# A nanobody against the strands and helices of a PqqD family protein

The surface this nanobody covers is a patch of short strands, connecting loops and neighbouring helices. It belongs to a PqqD family protein from the TACK group, and the sequence used may be just one domain of it. All structures and outcomes here come from computation, not from experiment.

Target sequence: MAAEKLFRRGQLGETPQGEKLLVNDKGMAYLVSDPVIAIWSSFEGNTPEEVVQEVAAVIGRDPSEVREPIMQIVSQLKEAELLAPGE

Starting nanobody: EVQLVESGGGLVQPGGSLRLSCAASGFTISDYSMAWFRQAPGKEREFVAESDEDLRLDYGASVVGRFTMSRDDSKNTVYLQMNSLRAEDTAVYYCAAFPRRYNYLSRIYWGQGTLVTVSS

A model of the two together, with the target as the first chain:
Amino acid sequence: MAAEKLFRRGQLGETPQGEKLLVNDKGMAYLVSDPVIAIWSSFEGNTPEEVVQEVAAVIGRDPSEVREPIMQIVSQLKEAELLAPGE
Amino acid sequence: EVQLVESGGGLVQPGGSLRLSCAASGFTISDYSMAWFRQAPGKEREFVAESDEDLRLDYGASVVGRFTMSRDDSKNTVYLQMNSLRAEDTAVYYCAAFPRRYNYLSRIYWGQGTLVTVSS
Repeated sequence: MAAEKLFRRGQLGETPQGEKLLVNDKGMAYLVSDPVIAIWSSFEGNTPEEVVQEVAAVIGRDPSEVREPIMQIVSQLKEAELLAPGE
Repeated sequence: EVQLVESGGGLVQPGGSLRLSCAASGFTISDYSMAWFRQAPGKEREFVAESDEDLRLDYGASVVGRFTMSRDDSKNTVYLQMNSLRAEDTAVYYCAAFPRRYNYLSRIYWGQGTLVTVSS
């Protein structure tokens, strides 16, 4: 549901070669790009649509231009246990 | 389930040689950049060698000319041949699989490591 509030989980890290990664609470590490880190960092009790609106405003684009990529990122972050509902 | 299992570590004298193996299961290594890292006590994990999915090889400066990485896709296994070993090569050696094709994020897999001790 687009109204579900999500919280980021896990921690930001790097490989020894400087590649960015996110590590979930089970210790599983995921290679991530900078846009993914930005999206993940935005979740402190926010709905995905709120983050879509926020990102669109920051980059000066219509929310419809960024909604699909952001929803795919949110879905993958949830599957990786890097986003979760508060309850 | 994806697993990487290192083997071949042990105690060896300076100037000696050792061959490490990393057997992969749950995925096909040909689709991954495979790498070796090492971590000595009290130090950060250091890049040792990489064989990317196009079979290009790269080595850390401290091991170039002494270590050789290879792959055997038929056995789903990578190797690290370590020659002219020195005391500073003492470390836990880790195998890792880095995905090179993903849309947004993808999991890195690591083995548990194998200890190499170079000592007189």

Residues are numbered sequentially along each chain, without an antibody numbering scheme. Each design is built on the current lead, initially the starting nanobody, and compared with it.

## The binder's CDR3 loop

We begin with Y104A, which cuts a CDR3 tyrosine back to a methyl group. The starting nanobody has no reliable placement on the target, so we cannot say what Tyr104 touches. In this mutant, predicted binding is diminished. Its placement is also uncertain, leaving no contacts to explain the loss.

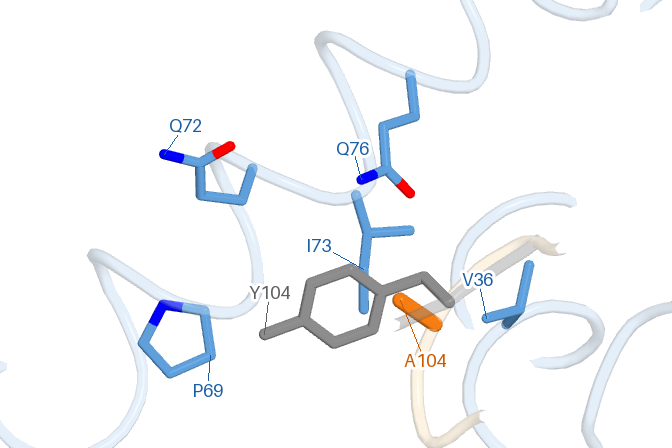
Y104A near the target's Val36, Ile73 and Gln76, with the old side chain gray, the new one orange and target residues blue. Each close-up shows one of several predicted models, with close polar atoms joined by dashes; the discussion ignores those that don't recur across predictions.

Y102H and Y104R replace a pair of loop tyrosines, neither with known partners, by histidine and arginine. Together they are predicted to disfavor binding. The model still does not settle, and we cannot separate the two edits.

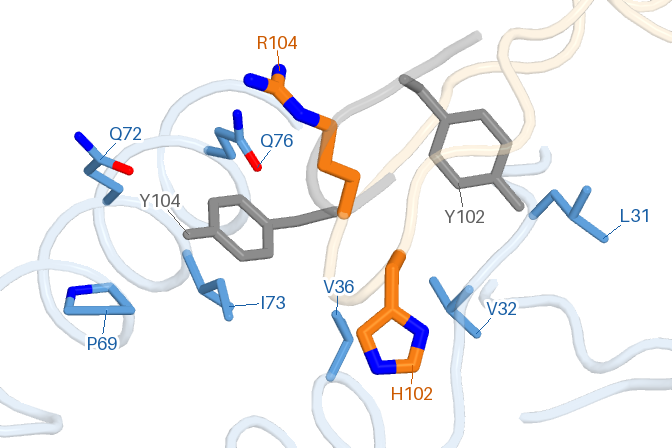
Y102H and Y104R with the target's Leu31, Val32, Val36, Ile73 and Gln76.

L105A and R107G strip back the binder's Leu105 and Arg107, whose contacts are likewise undefined. Think of the pair as a predicted downgrade. No dependable complex emerges, so lost packing surface is only a guess at the cause.

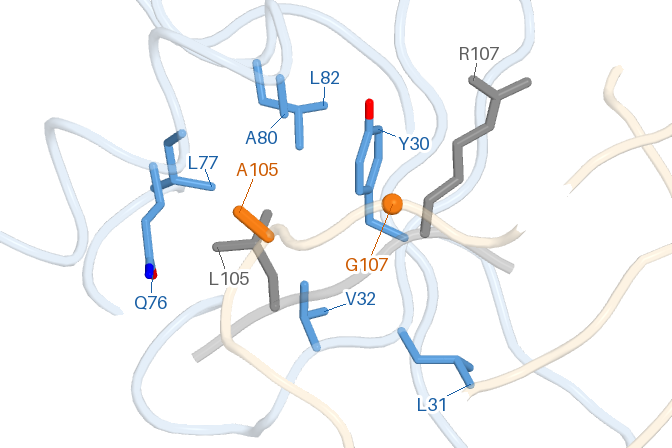
L105A and R107G with the target's Tyr30, Val32, Gln76 and Leu77.

F98W enlarges a ring near the start of CDR3, while L105G removes the leucine side chain; neither old residue has an assignable partner. If these edits are engineered in, the target is expected to find the binder a looser partner. The arrangement remains too uncertain to say why.

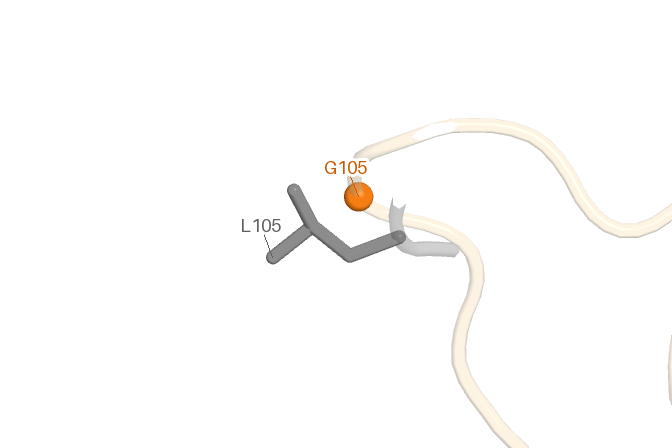
L105G, with the old binder laid onto the new pose and no target residue close enough to draw.

P99M frees the backbone from a proline ring and Y104E introduces an acid, again at positions with unknown contacts. The computed outcome is a loss of binding, with no trustworthy structure to interpret. The starting nanobody remains the current lead.

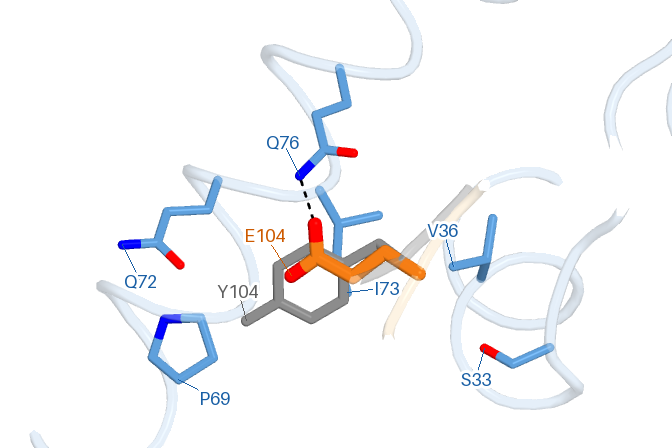
Y104E with the target's Ser33, Val36, Gln72, Ile73 and Gln76.

## Where the loop meets strand and helix

S106A removes the hydroxyl from the binder's Ser106, which has no defined partner either. Compared with the current lead, it is predicted to enhance affinity. The nanobody now takes a credible position, with Ala106 hydrogen bonded, backbone to backbone, to Leu31 in a target strand. Since serine has the same backbone, I infer that a small, nonpolar side chain lets the loop lie more comfortably against that strand. S106A is carried forward.

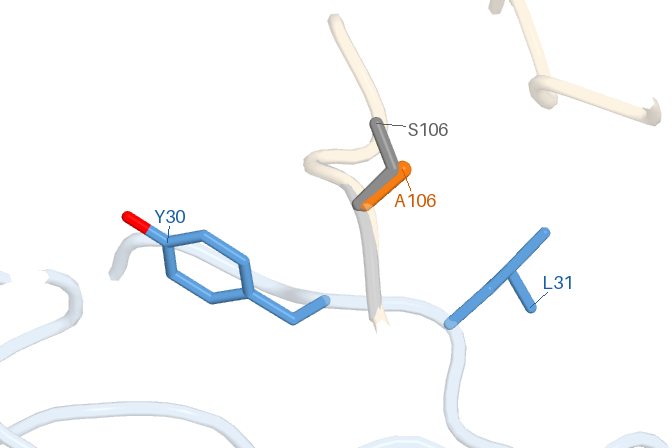
S106A beside the target's Tyr30 and Leu31.

L105I moves the branch point of the neighbouring side chain. In the current lead, Leu105 rests against the target's Tyr30 and Val32, on the strand, and Gln76, on a helix. In the mutant, predicted binding is essentially preserved. Ile105 keeps those partners, reaches Val36 and Leu77, and hydrogen bonds through its backbone to Gln76. The extra contacts bring no clear benefit, perhaps because either isomer fills this largely hydrophobic site adequately. Leucine stays.

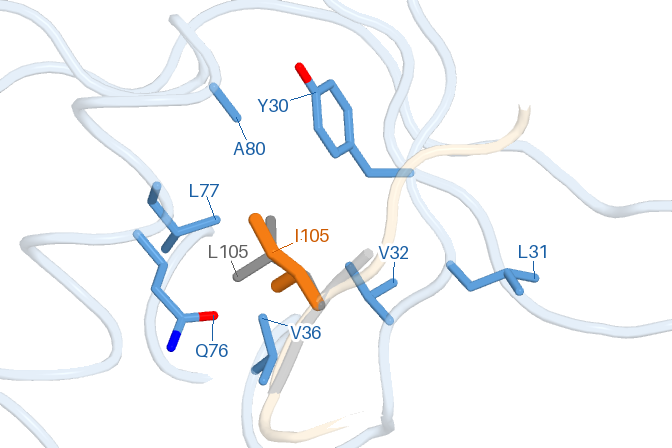
L105I among the target's Tyr30, Val32, Val36, Gln76 and Leu77.

Y104N and L105M change that leucine and the tyrosine before it, which lies on the target's helical residues Val36, Gln72, Ile73 and Gln76. The pair is predicted to favor binding. Asn104 gives up Gln72 but keeps the other packing partners, hydrogen bonds to Gln76, and pairs its backbone with that of Ser33. Met105 retains leucine's contacts and adds Leu77. A compact amide may suit the polar Gln76, and flexible methionine may fit well between strand and helix, but neither edit can take the credit alone. Both enter the current lead.

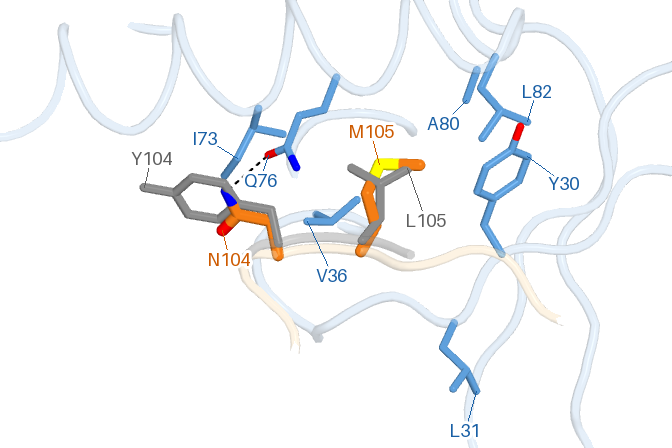
Y104N and L105M with the target's Tyr30, Val36, Ile73 and Gln76.

## The strand face and the adjoining loop

I108Y places an aromatic ring toward the end of CDR3. The binder's Ile108 sits against the target's Leu21, Ala29 and Leu31, and shares a backbone hydrogen bond with Ala29. Think of this edit as a large upgrade in predicted binding. Tyr108 keeps all of that and extends to Thr15.

Hydrogen bonds also appear elsewhere: from the binder's framework Arg45 to the backbone of the target's Glu14, from Glu50 in CDR2 to Gln17, and from Arg107 to the backbone of Ala29. The ring probably covers the hydrophobic strand face more fully and helps seat the body of the nanobody. I108Y joins the current lead.

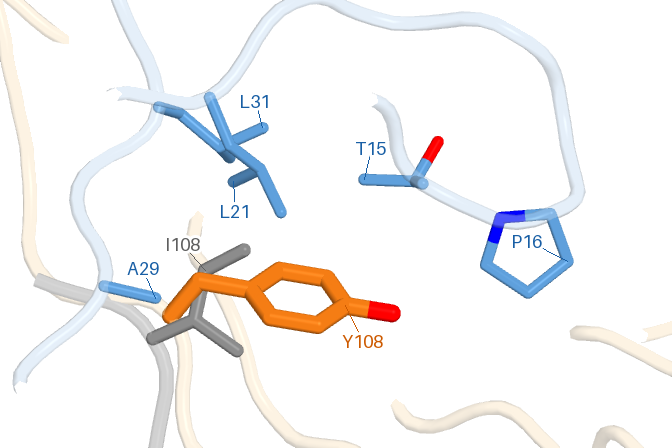
I108Y with the target's Thr15, Pro16, Leu21, Ala29 and Leu31.

## Around the target's Leu31

A106I puts a branched side chain on the binder's Ala106, whose contact is the backbone hydrogen bond to Leu31. With this edit, the target is expected to find the binder a far looser partner. The complex can no longer be modelled with confidence. A plausible reading is that isoleucine is too bulky where the backbones must approach closely.

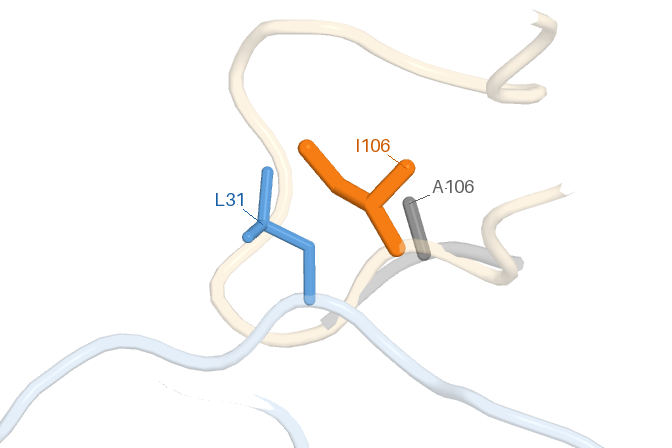
A106I beside the target's Leu31.

A106L replaces the same backbone-bonded alanine with a side chain that branches one carbon further out. The computed outcome is a large loss of binding. Again there is no reliable placement, which suggests that size matters here wherever the branch falls. Alanine stays.

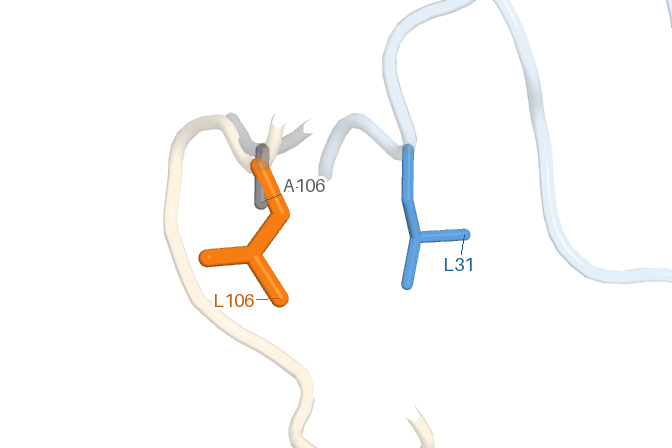
A106L beside the target's Leu31.

N104Y and Y108I restore two starting residues. In the current lead, Asn104 bonds to the target's Ser33 and Gln76 and touches Val36 and Ile73, while Tyr108 covers Thr15, Leu21, Ala29 and Leu31. Against that lead, the pair is predicted to reduce affinity sharply.

Tyr104 keeps the Ser33 backbone bond and hydrogen bonds to Gln72 instead of Gln76. Ile108 keeps its backbone bond to Ala29 but packs only against Leu21 and Leu31. The hydrogen bonds from the binder's Arg45, Glu50 and Arg107 that arrived with Tyr108 disappear. That points to position 108 for much of the loss, though 104 may contribute. Neither reversal is kept.

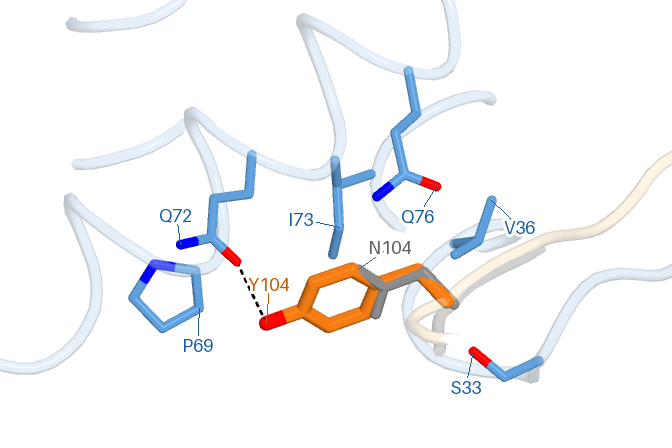
N104Y with the target's Ser33, Val36, Gln72, Ile73 and Gln76.

Y102R and Y108T swap two rings for a charged chain and a short polar one. The binder's Tyr102 lies against the target's Leu31 and Val32, and Tyr108 spans the strand face from Thr15 to Leu31. In this mutant, predicted binding is greatly diminished, and the docking becomes uncertain. Both edits take aromatic cover off hydrophobic residues, a likely cause, but their shares are unknown.

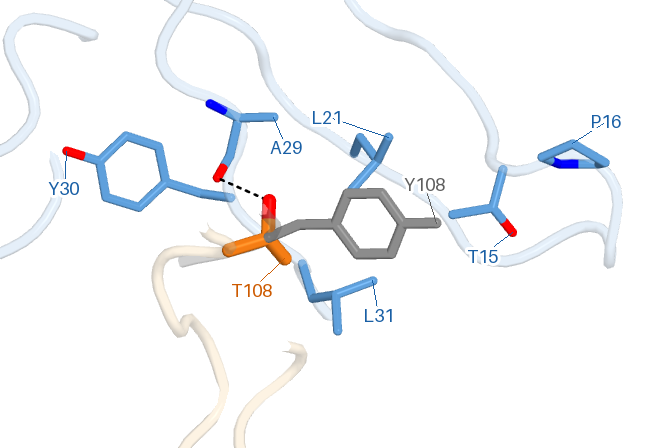
Y108T with the target's Thr15, Leu21, Ala29 and Leu31.

N103Y and A106V enlarge two residues that bind through their backbones, Asn103 to the target's Gln76 and Ala106 to Leu31. Together they are predicted to disfavor binding strongly. Tyr103 loses the Gln76 bond and only grazes Ser33, while Val106 keeps its backbone bond and now presses against Leu31. Crowding at 106 would fit the isoleucine and leucine results, but the change at 103 could matter as much. The current lead stands.

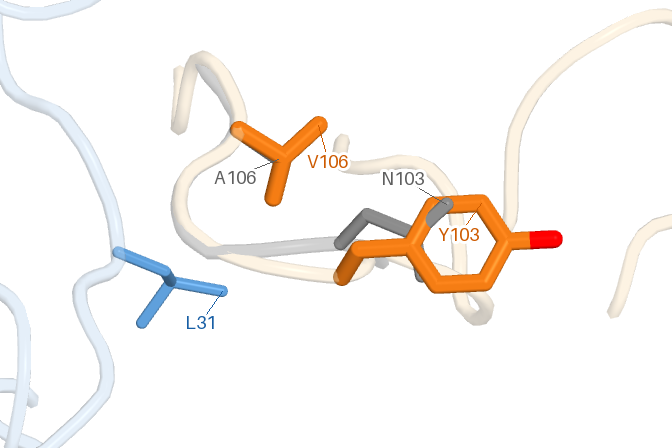
N103Y and A106V, with the target's Leu31.

F98Y adds a hydroxyl to the binder's Phe98, which leans on the target's Leu31. Think of it as a predicted downgrade. Tyr98 holds on to Leu31 and gains a hydrogen bond to Gln17. However, the binder's Glu50 loses its own bond to Gln17, Arg45 loses the Glu14 backbone, and Arg100 loses a salt bridge with Glu19. The hydroxyl seems to compete for Gln17 and unsettle the surrounding polar network, so phenylalanine stays.

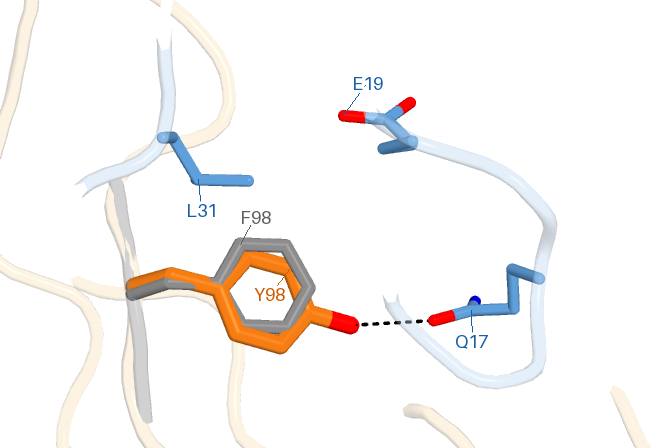
F98Y with the target's Gln17, Glu19 and Leu31.

A106Y sets a ring in place of the alanine that pairs with the backbone of Leu31. If it is engineered in, the target is expected to find the binder a much looser partner. No convincing complex forms in the model, consistent with there being little room at this position.

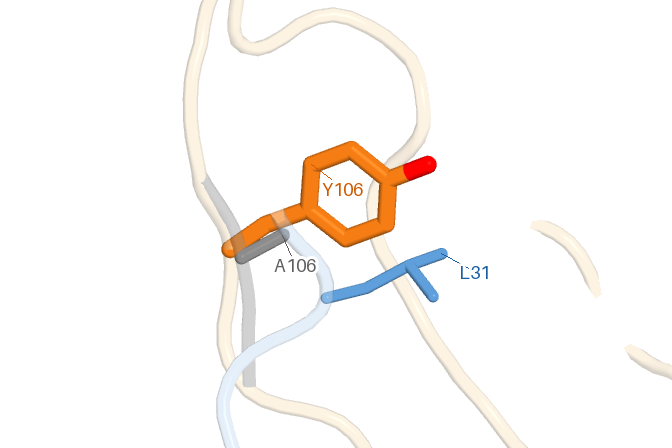
A106Y beside the target's Leu31.

## The whole interface

The best design overall carries Y104N, L105M, S106A and I108Y. Its modelled interface is confident, and its predicted binding is far better than that of the starting nanobody.

Final nanobody: EVQLVESGGGLVQPGGSLRLSCAASGFTISDYSMAWFRQAPGKEREFVAESDEDLRLDYGASVVGRFTMSRDDSKNTVYLQMNSLRAEDTAVYYCAAFPRRYNNMARYYWGQGTLVTVSS

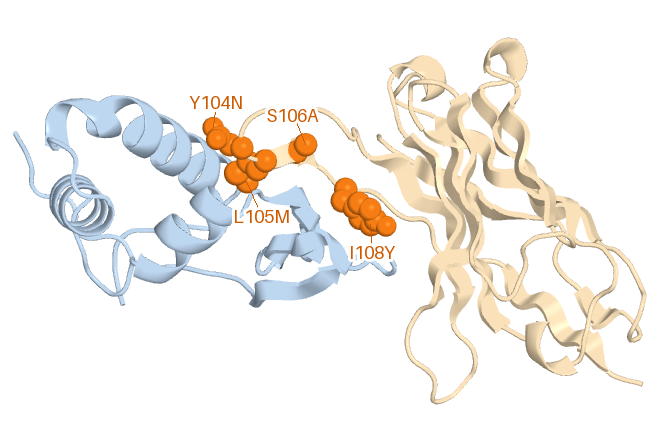
The final complex, with the target pale blue, the binder pale orange and side chains that differ from the start as orange spheres.

The predictions favor a CDR3 that runs along the target's strand, with binder positions 104, 106 and 108 bonding backbone to backbone with Ser33, Leu31 and Ala29. Position 106 does best with small, nonpolar alanine, and 108 with a tyrosine that reaches from Leu31 to Thr15. Toward the helices, asparagine at 104 and methionine at 105 are favored as a pair, offering an amide to Gln76 and a hydrophobic chain to Tyr30, Val32 and Leu77.

Around this core, the favored model keeps the binder's Phe98 and Tyr102 on Leu31, Arg107 against Met28 and Tyr30, and Trp110 on Ala29. Framework Phe37, Arg45 and Phe47 gather around the target's Pro16, while Arg45, Glu50 and Arg100 supply polar partners for Glu14, Gln17 and Glu19. The predictions argue against bulk or a hydroxyl at 106, a smaller side chain at 108, and a new hydrogen bond at 98 that comes at the expense of that polar network.